# Minibinder variants against beta-2-microglobulin

The target is beta-2-microglobulin from Rostroraja eglanteria.

Target sequence: SPPQVVVYTYKPVVHGEKNTLLCHAKEFNPPNVELQLFEDGNVFSQANQTDLSFESNWKFKLTKFIELIPREDVEYSCHVMYMGKTSIYKLESF

Starting binder sequence: GIRIRFIFENGRTLSFNVKELDRKMIIFIKLYIMWYSAKSRGLKREAEELLELIMEFLENIEGEPSESFLRRYERLEGRGLRRGPREEVEEDQ

Predicted starting complex, target first:
Amino acid sequence: SPPQVVVYTYKPVVHGEKNTLLCHAKEFNPPNVELQLFEDGNVFSQANQTDLSFESNWKFKLTKFIELIPREDVEYSCHVMYMGKTSIYKLESF
Amino acid sequence: GIRIRFIFENGRTLSFNVKELDRKMIIFIKLYIMWYSAKSRGLKREAEELLELIMEFLENIEGEPSESFLRRYERLEGRGLRRGPREEVEEDQ
């Protein structure tokens, strides 16, 4: 079963203010996944990743995150490589 | 829970947080570490075979590994895929 993915920031985006961009993947099996955070087409090579963890049903979860100062007029996204496919999830305002 | 952290030569880390280290969890962790190592080294054939082994393991979590499974596992382990990372183990109360 492929991952359910959400992309969000820790707090509301204010350009020029420190924030955290997160990509959370959950409910997937097998656990073999790669998450990458992007600013437009540029990967954040220094992003941090949580422990690989699983719920009692052997469904896995993983979070990739990075501290950043959000820039105006750029798009933030999470690229999820899973089972030979790449899916792109864009940061949405909520 | 038990936290197990592996630190690879390229500076990347891989961590697991599990309730307990039973036999099946140990097998899974070994397989995943080998897959991660193969992928990091660009060893595509080995990475694909290890992914298949992980899927077989997870699909048959209630049963015992087959002789075919063990033979493939041992062959891949003999290629030194598990030796790369350093281990750090931390137990939570």

All structures and outcomes here are computed predictions rather than measurements.

## The binder's second strand and first two helices

N17D/E20R/I61L in the starting binder is predicted to weaken binding to the target. Position 17 lies in the second strand, and the other two lie in loops. Neither sequence can be placed reliably on the target, so contacts cannot explain the result. The start remains the parent sequence, the best so far and the basis for the next mutant.

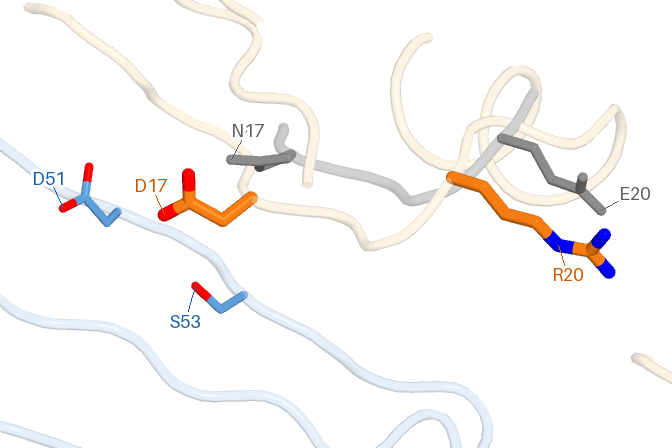
N17D and E20R near target Asp51 and Ser53, with old side chains in gray, new ones in orange and target residues in blue. In every panel, a dashed line is a polar contact in that particular model; a bond that most other predictions lack is treated as absent in the text.

For M25I/K39V, both in the first helix, the predicted change in binding is a slight increase. The binder now takes a defined position, with Ile25 against target Phe54 and Trp58, while Val39 makes no lasting contact. Branched, hydrophobic isoleucine plausibly suits these aromatic rings, although the substitutions are not tested separately. This mutant becomes the parent sequence.

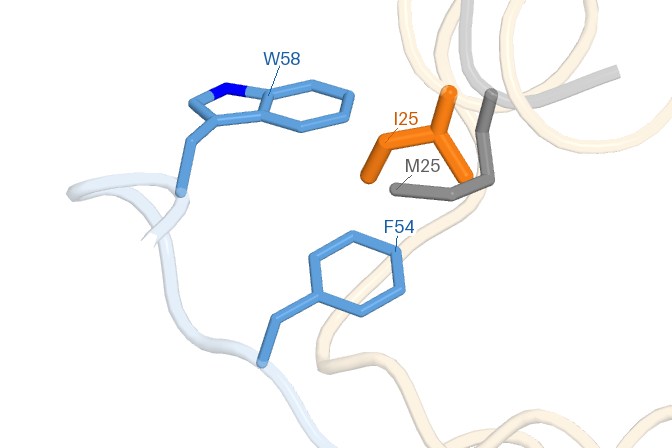
M25I beside target Phe54 and Trp58.

F16M/I25Y/L58T is modelled as a worse binder. In the parent sequence, Phe16 in the second strand touches target Leu52, Ile25 meets target Phe54 and Trp58, and Leu58 in the second helix rests on target Pro30 and Trp58. The mutant has no dependable placement. Disturbed hydrophobic packing is a likely cause, but no single substitution can be blamed.

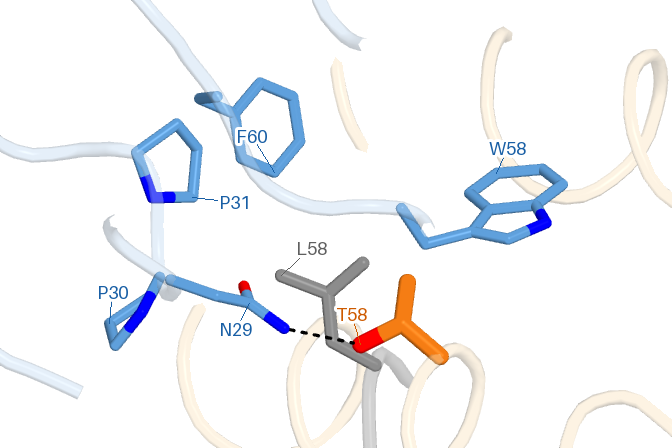
L58T with target Asn29, Pro30, Pro31, Trp58 and Phe60.

The computed consequence of E62G/P85V is probably weakened binding. Neither loop residue holds a contact with the target in the parent sequence, and the mutant's position is uncertain, so the contacts offer no explanation.

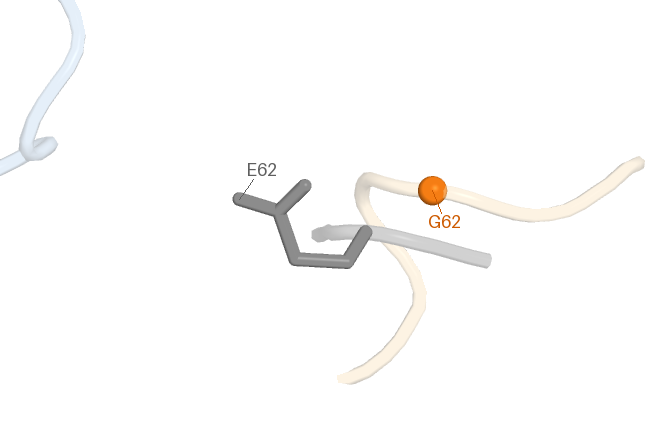
E62G, with no target residue near enough to be drawn.

The binder is changed by T13A in the second strand, with no net effect on predicted binding. Thr13 has no persistent contact, whereas Ala13 touches target Asp51 and forms a backbone hydrogen bond with target Leu52. Elsewhere, binder Arg12 gains a salt bridge to target Glu34 but approaches the like-charged target Lys64. Binder Arg3 loses its salt bridge to target Asp51, and binder Val18 and Phe28 leave target Phe54. These shifts may cancel, and the parent sequence stays.

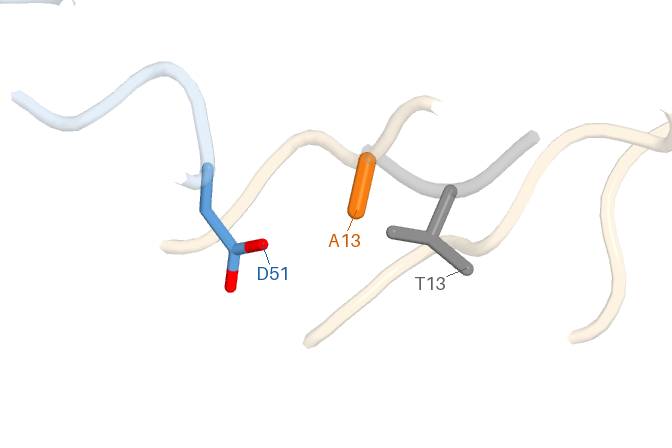
T13A near target Asp51, with the old binder laid onto the new pose.

F28W/F57M/L58S is predicted to weaken binding to the target. Binder Phe28, in the first helix, sits among target Pro31, Phe54, Trp58 and Phe60. In the second helix, Phe57 grazes target Trp58, and Leu58 contacts both that ring and target Pro30. The mutant finds no reliable position. Tryptophan may crowd the aromatic patch, or small, polar serine may fail to replace leucine's packing.

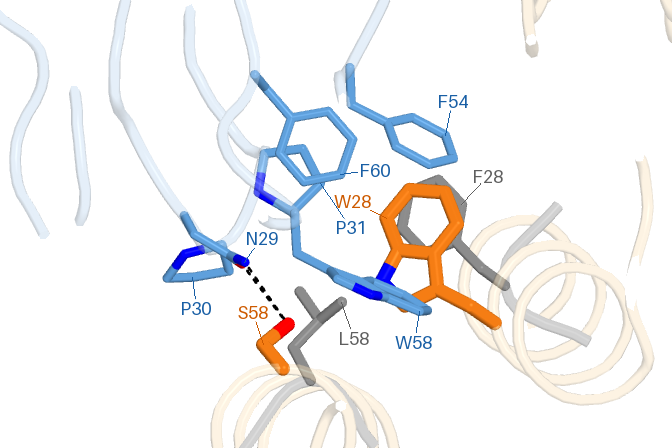
F28W and L58S with target Asn29, Pro30, Pro31, Phe54, Trp58 and Phe60.

## The target's Asp51 region and Pro30 loop

For S15T/I61P, the predicted change in binding is essentially none. In the second strand, Thr15 keeps serine's contact with target Asp51 and backbone bond to target Leu52, but lacks its hydrogen bond to Asp51. Pro61 lies against target Trp58, as Ile61 does, and binder Glu62 gains a hydrogen bond to that residue. Neither substitution is kept.

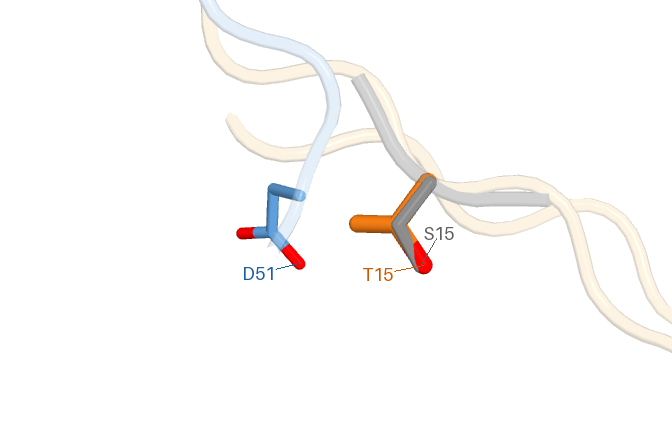
S15T beside target Asp51.

W35Y/K44E/L51Q is modelled as a roughly neutral change and is not carried forward. Binder Trp35 and Leu51 reach target Asn32 from the first and second helices, while Lys44 has no stable target partner. The mutant cannot be placed with confidence, so it is unclear why it fares about as well.

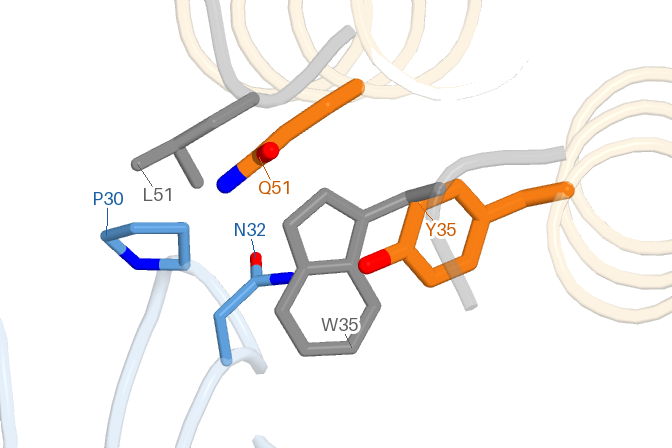
L51Q and W35Y near target Pro30 and Asn32.

The expected consequence of S15T/I25M/L81F is weakened binding. The mutant has no well-defined position. In the parent sequence, Ser15 bonds to target Asp51 and Leu52, Ile25 contacts target Phe54 and Trp58, and loop residue Leu81 makes no regular contact. Since S15T is tolerated alongside I61P, the return to flexible methionine is a reasonable but unproven suspect.

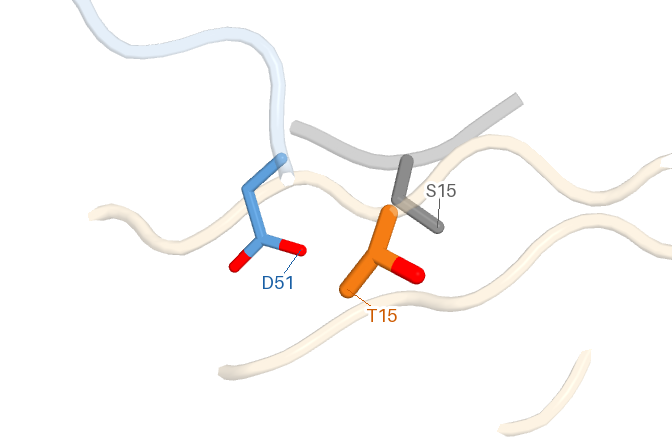
S15T with target Asp51.

The binder is changed by S15H/I54T/L58N, and predicted binding is impaired. Bulky histidine replaces the serine bonded to target Asp51. Polar side chains replace Ile54, which brushes target Pro31 and Asn32, and Leu58, which meets target Pro30 and Trp58. No trustworthy arrangement emerges. Threonine, serine and asparagine at binder position 58 all occur in poorer mutants, suggesting a need for more nonpolar surface there, though each comes with other substitutions.

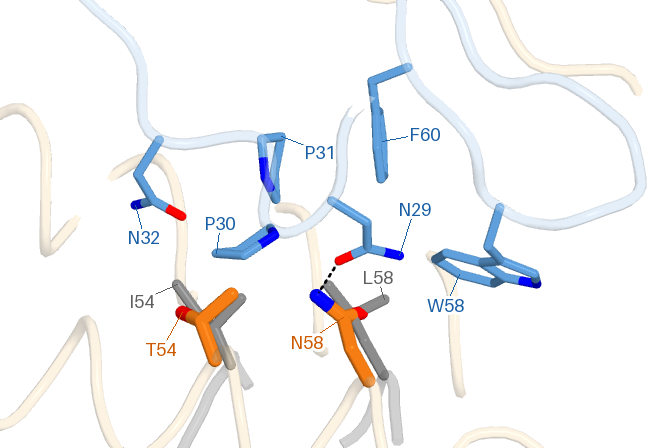
L58N and I54T with target Asn29, Pro30, Pro31, Asn32, Trp58 and Phe60.

For S15T/Y32V/L58Y, the predicted change in binding is a large increase. Binder Tyr58 keeps leucine's contact with target Trp58, trades target Pro30 for Asn29, and hydrogen bonds to target Lys59. Its ring plausibly preserves packing while its hydroxyl offers a polar link. In the first helix, Tyr32 touches target Pro31 and Leu52, whereas the smaller Val32 meets target Phe60.

Strand pairing also lengthens. Binder Thr15 retains serine's contacts and adds a backbone bond to target Phe54, while binder Thr13 gains one to target Leu52. Threonine favors strands, but S15T also appears in neutral and poorer mutants, so the credit belongs to the combination. This mutant becomes the parent sequence.

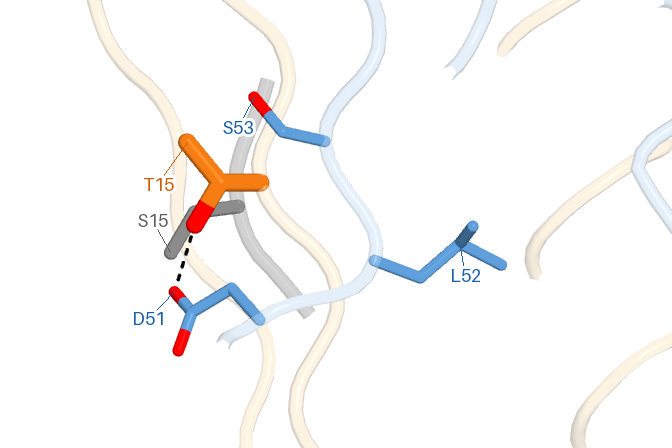
S15T with target Asp51, Leu52 and Ser53, the old binder laid onto the new pose.

T13A, made in this new parent sequence, is modelled as a better binder. Ala13 gives up threonine's hydrogen bond to target Asp51 but still touches it and keeps the backbone bond to target Leu52. Binder Thr15 also loses its packing against Asp51. No new contact explains the gain. A smaller side chain may fit better once this stretch is already paired, which could explain why T13A is neutral in the earlier background. The substitution is carried forward.

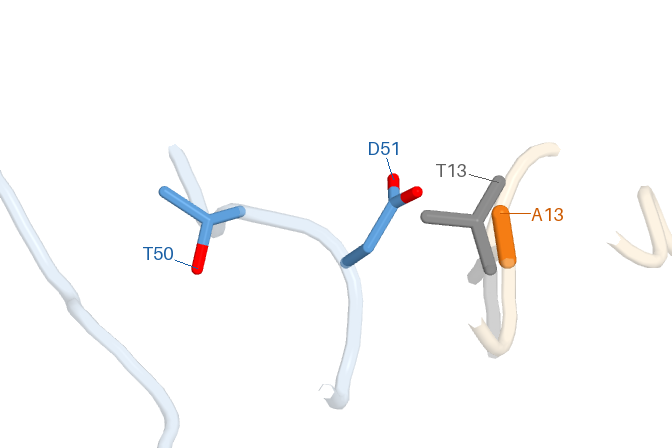
T13A near target Thr50 and Asp51.

## Around target Trp58 and Met83

I61L/E77L/G78S is predicted to leave binding about as it is. Binder Leu61 contacts target Trp58, as isoleucine and proline do, suggesting that this loop position accepts several nonpolar shapes. Positions 77 and 78, in the third helix, have no lasting target contact before or after. Binder Arg12 gains a salt bridge to target Glu34, while binder Trp35 leaves target Leu52. The parent sequence is unchanged.

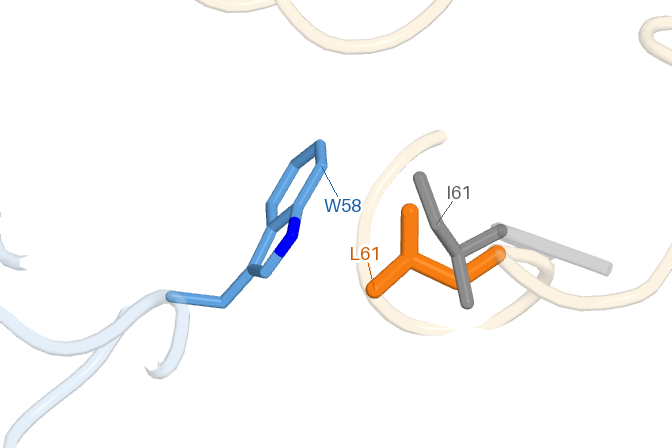
I61L beside target Trp58.

For M55W, in the second helix, the predicted change in binding is negligible. Met55 touches target Pro30 and Met83, whereas Trp55 touches only Met83. The larger ring appears to add no useful packing and is not kept.

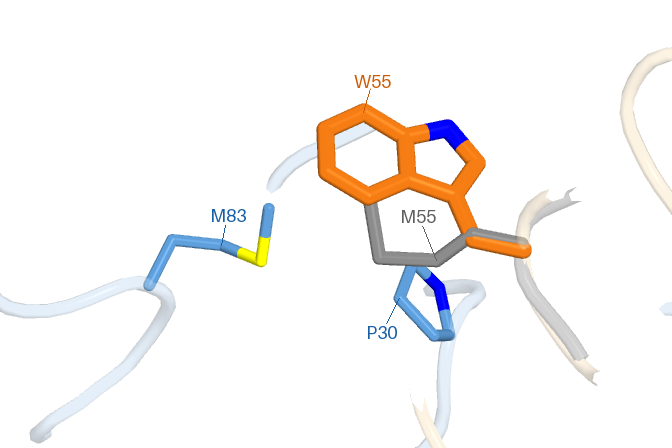
M55W near target Pro30 and Met83.

## The whole interface

The best design carries T13A/S15T/M25I/Y32V/K39V/L58Y and is predicted to bind far better than the start, with a confidently modelled interface.

Final binder sequence: GIRIRFIFENGRALTFNVKELDRKIIIFIKLVIMWYSAVSRGLKREAEELLELIMEFYENIEGEPSESFLRRYERLEGRGLRRGPREEVEEDQ

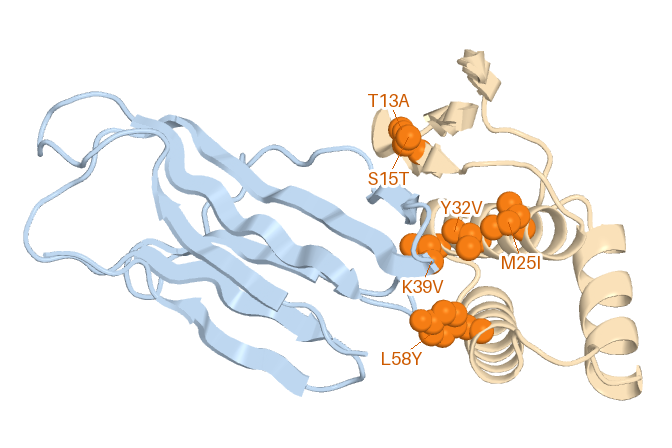
The final complex, with the target in pale blue, the binder in pale orange and side chains that differ from the start as orange spheres.

The predictions favor a binder strand whose residues 13 to 17 pair with the target backbone at Leu52, Phe54 and Ser56. This strand has a small Ala13, a Thr15 that hydrogen bonds to target Asp51, and an Asn17 that bonds to target Ser53 and Glu55.

They also favor hydrophobic cover for target Phe54, Trp58 and Phe60, supplied by binder Ile25, Phe28 and Val32, together with a Tyr58 that can both pack and reach target Lys59. Binder Trp35, Leu51 and Met55 line the target's Pro30 loop, and binder positions 55 and 61 tolerate the other nonpolar residues tried. On the evidence of combined substitutions, the binder should avoid small polar residues at 58, methionine or tyrosine at 25, and possibly extra bulk at 28.